The target is glutamate 5-kinase from Bradyrhizobium, and the binder is a nanobody. Residues are numbered sequentially along each chain as shown, not by an antibody scheme.

Target sequence (possibly one domain of the protein): MLAEDLQGDIAELLDDPDYGRKVVLRREVPGTYDETTGATAPATQLSNTTRGLLLGYRDSLVDGTLIKRGDRKCILRVKGMTMSPQETDLLDVFDKTGKVITDTYTVVSFKTGELGGVPYLYTLQVRK

Starting nanobody: QVQLVESGGGLVQPGGSLRLSCVASGFTPITLTANWFRQAPGKEREFVAGVIPIINTTYYADSVKGRFTVSRDDAKNTVYLQMNSLKPEDTGVYYCKRTYRKTRITLWGQGTQVTVSS

Predicted structure:
Amino acid sequence: MLAEDLQGDIAELLDDPDYGRKVVLRREVPGTYDETTGATAPATQLSNTTRGLLLGYRDSLVDGTLIKRGDRKCILRVKGMTMSPQETDLLDVFDKTGKVITDTYTVVSFKTGELGGVPYLYTLQVRK
Amino acid sequence: QVQLVESGGGLVQPGGSLRLSCVASGFTPITLTANWFRQAPGKEREFVAGVIPIINTTYYADSVKGRFTVSRDDAKNTVYLQMNSLKPEDTGVYYCKRTYRKTRITLWGQGTQVTVSS
Repeated sequence: MLAEDLQGDIAELLDDPDYGRKVVLRREVPGTYDETTGATAPATQLSNTTRGLLLGYRDSLVDGTLIKRGDRKCILRVKGMTMSPQETDLLDVFDKTGKVITDTYTVVSFKTGELGGVPYLYTLQVRK
Repeated sequence: QVQLVESGGGLVQPGGSLRLSCVASGFTPITLTANWFRQAPGKEREFVAGVIPIINTTYYADSVKGRFTVSRDDAKNTVYLQMNSLKPEDTGVYYCKRTYRKTRITLWGQGTQVTVSS
């Protein structure tokens, strides 16, 4: 099984509105110091629109420290993404129309599923 | 042709347990998703629990979290729903729904009755 096959299967799942929601993963990137001018550029925003499946954690896993009540697991469509998740990224979750943000979460942790060094899956732990 | 057959339903007292099975018969493609739904008389069919095998992830409706567990036996092409701490509200016909990889064909079983009554 190739990573591209898994990416396609997950995309097919998450493109189904019964499972996936439109989401935007975003990050502020600090401006870079320019040694030639002595100035620091303004911060920029990095973002990726994709699809995500949001799930609750099982009660047996909620411990109040690592996984808190209200935390969500989000499985992201990797196909077509240009950024990899990082802790403290923001995740906007949209309604079924894809036009209205219903929730914004902070990425607490993440795992990457890979085959041969090629990502096919990101699983995020997110918190309001 | 592929057919899905649910079994394991029955009459049980509140607090009891049942294990439902969903067996795919015939030549079967690789499963993308397997979901359990239920329908009480006069109500719409509602999602209960599911699994996405390729990422080994199970997920549950809030009403059943902590009480129900989805598992599978790939050698038998079977998906299970273990139902513990059953309540009268869990009464209904339970359906297995599978979507297959690549084709996206979705199949439903005919259902198995679960009745939780004192």

The complexes and the verdicts on binding all come from a computational model judging predicted interfaces; nothing here has been measured.

The first variant is the starting nanobody carrying p.Ile54Leu, which is predicted to match it in binding the target. Residue 54 sits in CDR2, where Ile54 rests against the target's Asp9. Leu54 keeps that contact and adds the target's Ile10, while the binder's Arg104 gains a salt bridge to target Asp16. Leucine and isoleucine are similar in size and greasiness, which probably explains the small effect. The starting design remains the running best.

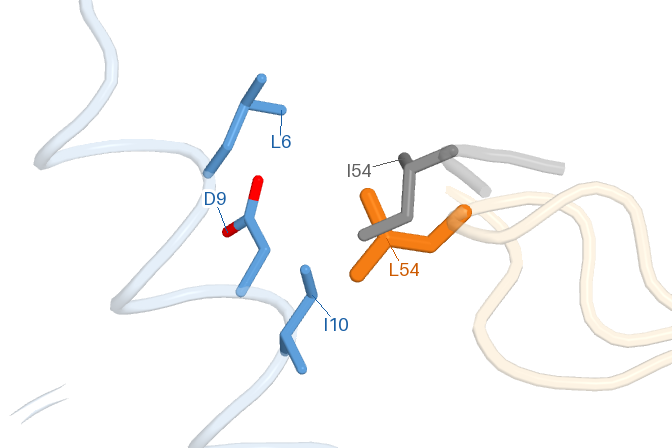
Close-up of p.Ile54Leu, with the old side chain in gray, the new one in orange and target residues Leu6, Asp9 and Ile10 in blue. The close-ups each come from a single predicted structure, whose polar contacts are dashed; a bond that most other predictions lack is treated as absent in the text.

The p.Thr99Lys + p.Tyr100Phe variant is set against the running best, and its predicted binding to the target is found to be superior. Both residues lie in CDR3, and neither Thr99 nor Tyr100 has a steady contact with the target. Lys99 now forms a salt bridge with target Asp16, whereas Phe100 only grazes target Glu12. The new pairing of opposite charges is a plausible source of the gain, but the two changes arrive together and cannot be credited separately. This variant becomes the running best.

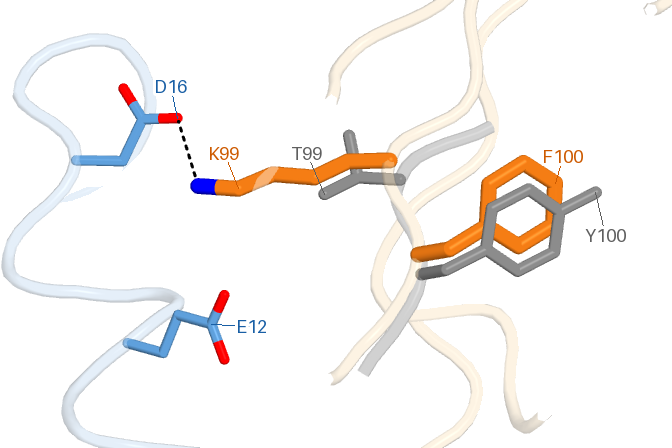
Close-up of p.Thr99Lys + p.Tyr100Phe beside target residues Glu12 and Asp16.

Applied to this binder, p.Thr33Val is predicted to be beneficial for binding the target. Thr33, in CDR1, touches the target's Tyr19 and hydrogen-bonds to it. Val33 gives up that hydrogen bond but touches both Leu13 and Tyr19 of the target. A nonpolar side chain probably suits Leu13 better than a polar one does. Elsewhere, the binder's Lys99 now also lies against target Asp16. The change is kept, and the variant is the new running best.

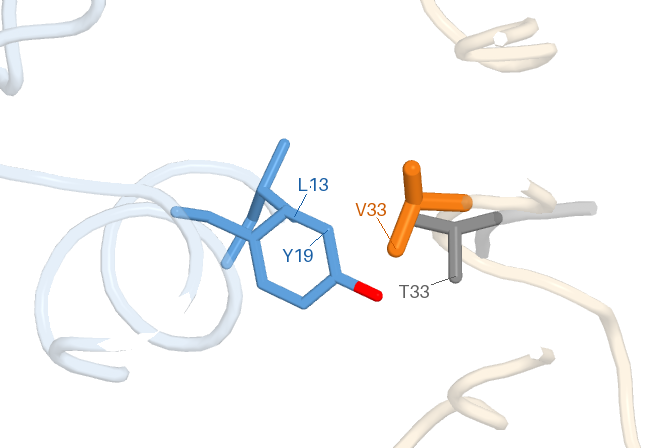
Close-up of p.Thr33Val beside target residues Leu13 and Tyr19.

Next comes the binder carrying p.Asn35Arg, which is predicted to underperform the running best in binding the target. Asn35, also in CDR1, hydrogen-bonds to target Tyr19. Arg35 still touches that tyrosine but loses the hydrogen bond. Arginine is much larger and carries a charge, and the model shows it finding no acidic partner on the target, which may be why it fits poorly. The change is dropped.

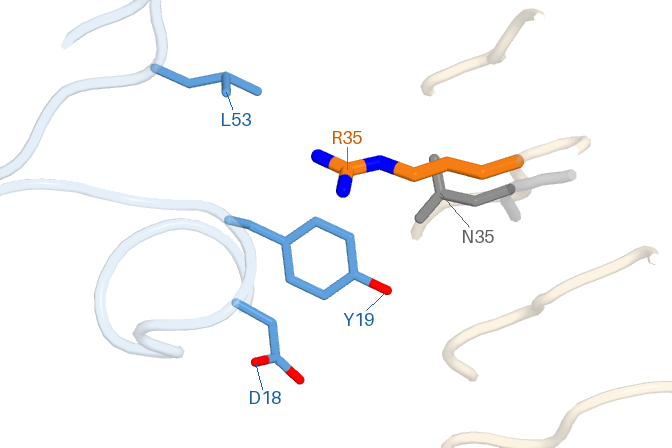
Close-up of p.Asn35Arg beside target residues Asp18, Tyr19 and Leu53.

The p.Val33Ser variant is set against the running best, and its predicted binding is found to be far inferior. Val33 touches target Leu13 and Tyr19; Ser33 keeps Tyr19, and even hydrogen-bonds to it, but loses Leu13. The backbone of the binder's Lys102 also loses its hydrogen bond to target Glu12. The likely lesson is that a small polar side chain cannot replace valine's nonpolar contact, even when it gains a hydrogen bond. Val33 stays.

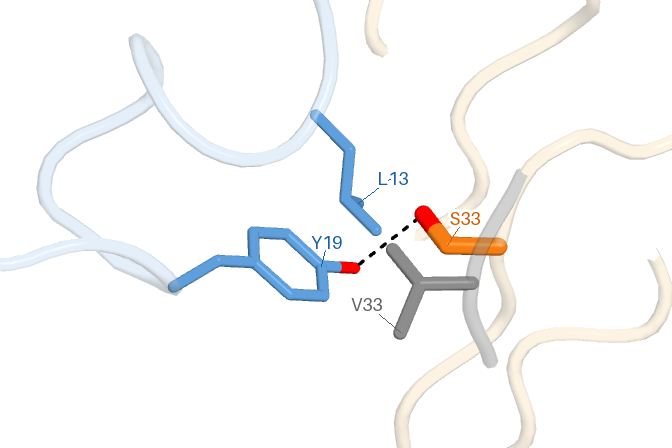
Close-up of p.Val33Ser beside target residues Leu13 and Tyr19.

Applied to this binder, p.Ile52Arg + p.Thr106Ser is predicted to be strongly detrimental to binding the target. Ile52, in CDR2, lies against target Leu13, and Thr106, in CDR3, makes only slight contact with target Asp16. The model cannot place either new side chain reliably, so there are no new contacts to interpret. Putting a charged arginine where a greasy residue met a leucine is a reasonable suspect, though the pair is never separated. Neither change is carried forward.

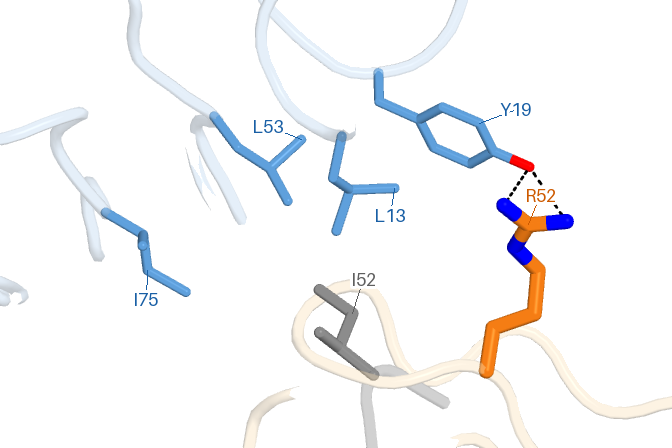
Close-up of p.Ile52Arg, from the variant that also carries p.Thr106Ser, beside target residues Leu13, Tyr19, Leu53 and Ile75.

Now the binder carries p.Leu32Lys, which is predicted to fall far short of the running best in binding the target. Leu32, in CDR1, lies against target Asp9 and Glu12. Lys32 forms salt bridges with both acids, yet the binder's Lys99 no longer rests against Asp16, and the backbone hydrogen bond from Lys102 to Glu12 disappears. The new charge pairs apparently do not repay what is lost around them. Leu32 is retained.

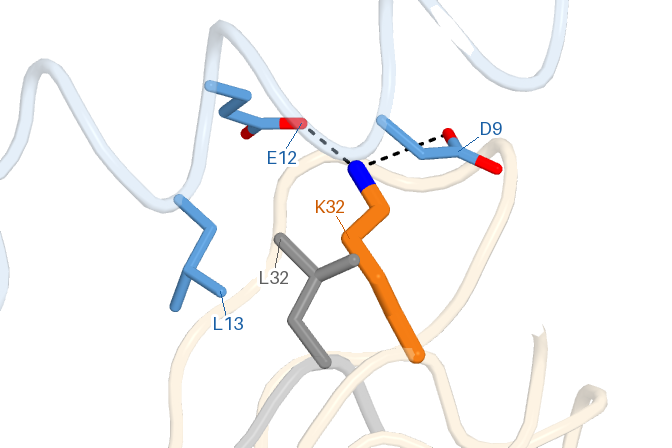
Close-up of p.Leu32Lys beside target residues Asp9, Glu12 and Leu13.

The p.Lys99Thr variant is set against the running best, and its predicted binding is found to be far inferior. Lys99 touches target Glu12 and Asp16 and forms a salt bridge with Asp16; Thr99 merely brushes Glu12. The binder's Arg104 picks up a salt bridge to Glu12, but this does not rescue the variant. Threonine has no charge to offer an acidic surface, which probably accounts for much of the drop. Lys99 stays.

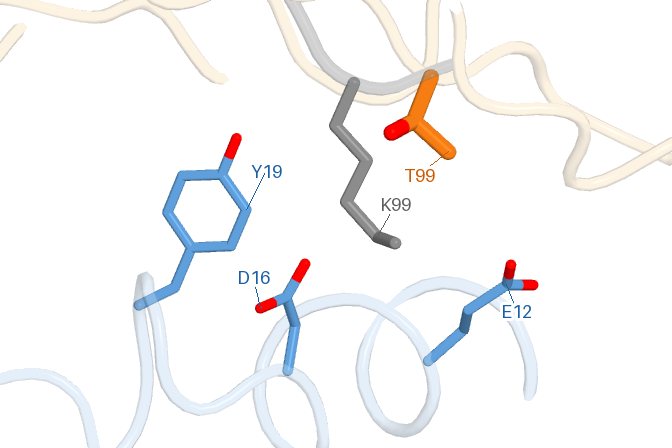
Close-up of p.Lys99Thr beside target residues Glu12, Asp16 and Tyr19.

Applied to this binder, p.Asn35Phe is predicted to be strongly detrimental to binding the target. Asn35 hydrogen-bonds to target Tyr19. Phe35 still touches Tyr19, now without the hydrogen bond, since its side chain has no polar group to make one. As with arginine at this position, a bulkier side chain keeps the contact with the tyrosine but is predicted to bind less well. Asn35 remains.

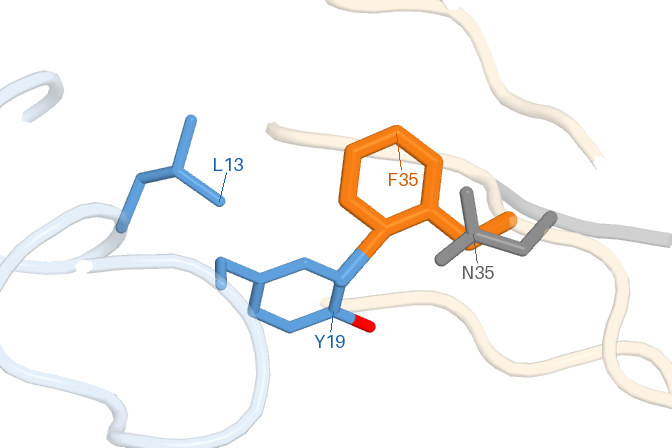
Close-up of p.Asn35Phe beside target residues Leu13 and Tyr19.

The next binder carries p.Ile54Asp + p.Lys99Leu, which is predicted to fall far behind the running best in binding the target. Ile54 rests against target Asp9, and Lys99 pairs with target Asp16. Neither replacement is placed with confidence, so the new contacts are unknown. Both changes make the binder less positive opposite acidic residues, a likely handicap, but their shares cannot be divided. Both are dropped.

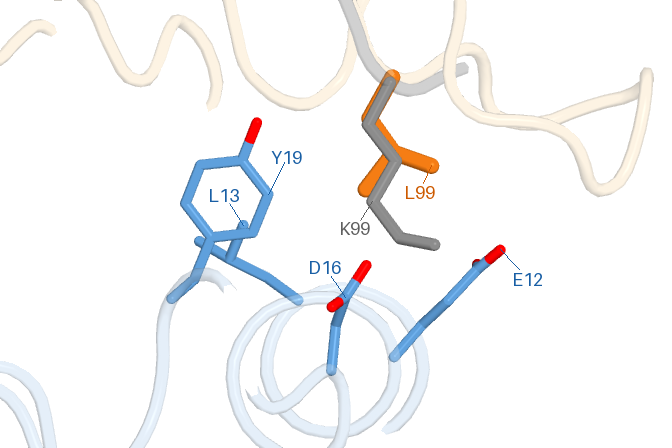
Close-up of p.Lys99Leu, from the variant that also carries p.Ile54Asp, laid onto the earlier design's pose beside target residues Glu12, Leu13, Asp16 and Tyr19.

The p.Thr58Gln + p.Tyr59Met variant is set against the running best, and its predicted binding is found to be inferior. Both residues are in CDR2. Position 58 has no steady target contact before or after, while position 59 touches target Leu55 as either tyrosine or methionine. The binder's Lys65 loses a hydrogen bond to the backbone of target Tyr57. These contacts do little to explain the result. The running best is unchanged.

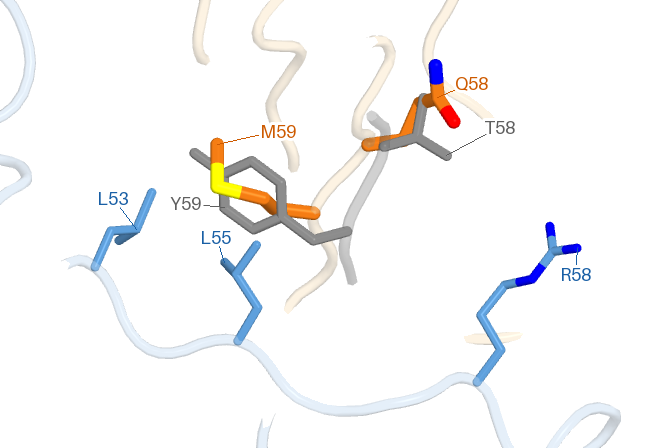
Close-up of p.Thr58Gln + p.Tyr59Met beside target residues Leu53, Leu55 and Arg58.

Applied to this binder, p.Asn35Ser is predicted to be beneficial for binding the target. Ser35 keeps the hydrogen bond to target Tyr19 and also rests against its side chain. Around it, the binder's Phe37 reaches target Asp18, Tyr59 reaches Leu53, and Lys97 forms a salt bridge with Asp16, although Ile54 and Ile55 each lose a contact. Serine is small and still polar, which may let it sit close to the tyrosine. This variant becomes the running best.

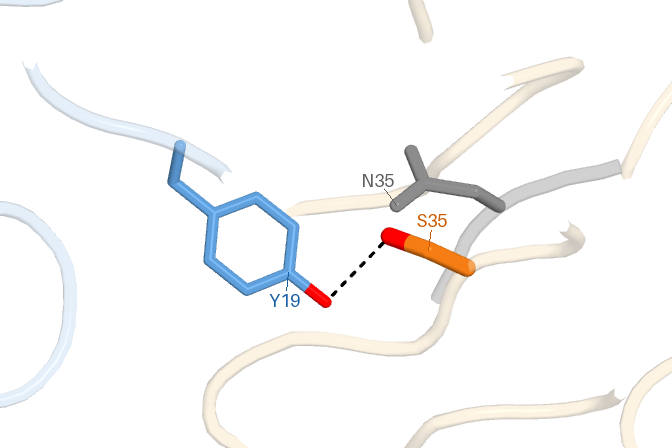
Close-up of p.Asn35Ser beside target residue Tyr19.

Next is the binder carrying p.Val33Thr + p.Lys99Thr, which is predicted to underperform the running best by a wide margin. Thr33 touches the same target residues as Val33, Leu13 and Tyr19. Lys99, by now in salt bridges with both Glu12 and Asp16, gives way to a threonine that barely meets Glu12. The lost charge is the more visible damage, though the variant does not isolate it. Both changes are dropped.

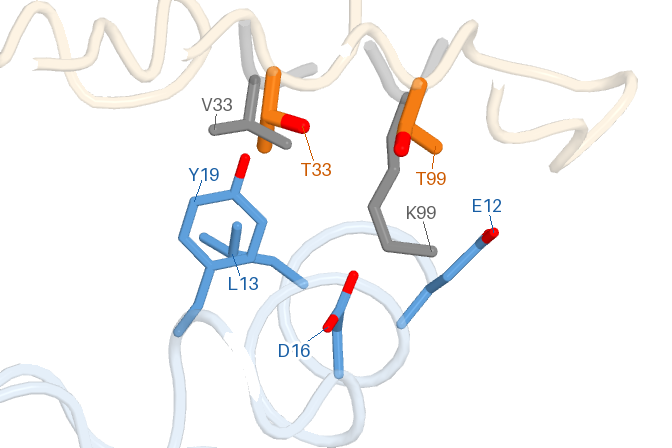
Close-up of p.Val33Thr + p.Lys99Thr beside target residues Glu12, Leu13, Asp16 and Tyr19.

The p.Ser35Gly + p.Lys99Ser variant is set against the running best, and its predicted binding is found to be indistinguishable. Gly35 loses the hydrogen bond to target Tyr19, and Ser99 has no steady contact in place of two salt bridges. In partial exchange, the binder's Phe37 touches Tyr19 and Arg45 forms a salt bridge with target Asp18. The contacts do not fully explain why so much can be lost at no predicted cost. The running best stands.

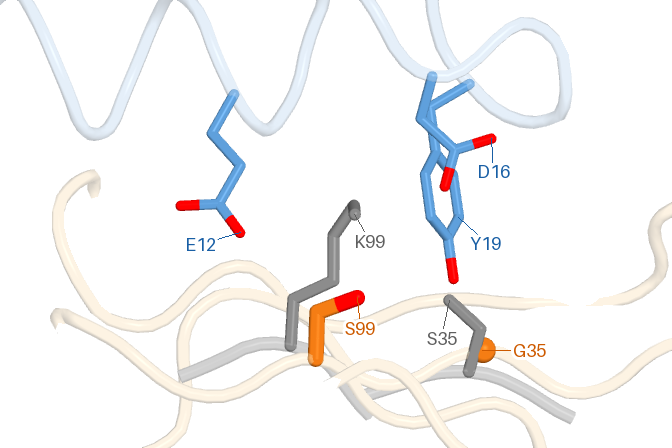
Close-up of p.Ser35Gly + p.Lys99Ser beside target residues Glu12, Asp16 and Tyr19.

Applied to this binder, p.Val33Ile + p.Arg101Asn is predicted to be strongly detrimental to binding the target. Ile33 touches target Leu13 and Tyr19, just as Val33 does. Arg101, in CDR3, has a salt bridge with target Asp9, while Asn101 only skims Asp9 and Glu12. Asparagine is uncharged, so the lost salt bridge is a likely contributor, but the changes are not tested apart. Neither is carried forward.

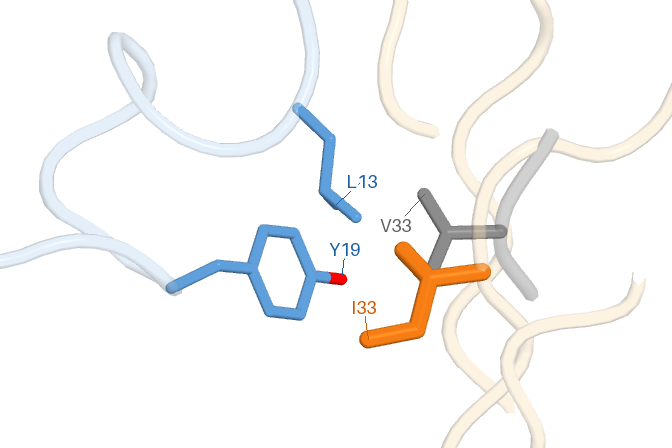
Close-up of p.Val33Ile, from the variant that also carries p.Arg101Asn, beside target residues Leu13 and Tyr19.

The overall best is therefore the variant that gained p.Asn35Ser. It differs from the start by p.Thr33Val, p.Asn35Ser, p.Thr99Lys and p.Tyr100Phe, and is predicted to bind far better.

Final nanobody: QVQLVESGGGLVQPGGSLRLSCVASGFTPITLVASWFRQAPGKEREFVAGVIPIINTTYYADSVKGRFTVSRDDAKNTVYLQMNSLKPEDTGVYYCKRKFRKTRITLWGQGTQVTVSS

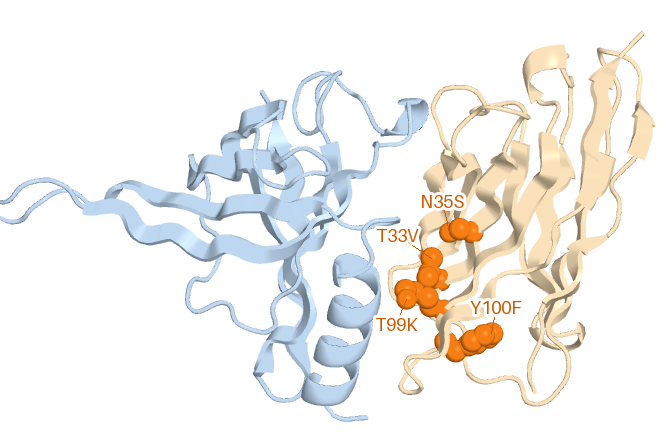
The whole final complex, with the target in pale blue, the binder in pale orange and the side chains that differ from the start as orange spheres.

What this target wants, as far as the predictions go, is a binder that pairs greasy contacts with positive charge. Its site mixes acids (Asp5, Asp9, Glu12, Asp16, Asp18) with nonpolar residues such as Leu13 and with Tyr19. In CDR1, the predictions favor leucine at 32, where lysine fails despite its salt bridges, and valine at 33, where serine is much worse. Position 35, facing Tyr19, favors a small polar side chain: serine beats asparagine, while arginine and phenylalanine do worse.

In CDR2, Ile52, Ile54 and Ile55 supply nonpolar contacts. Leucine is tolerated at 54, and the variants with arginine at 52 or aspartate at 54 do badly, though each carried a second change. Tyr59 is best left alone, with the same caveat.

In CDR3, Lys97, Lys99, Arg101 and Lys102 form salt bridges with the acids in the final model, and Arg104 lies against Glu12. Losing Lys99 alone is costly before Ser35 is present, yet losing it together with Ser35 is neutral, so its value seems to depend on its surroundings. The case for Arg101 rests on one paired variant. The predictions favor keeping these positive charges, and advise against bulk at 35, polarity at 33, and trading a well-placed greasy residue for one more charge.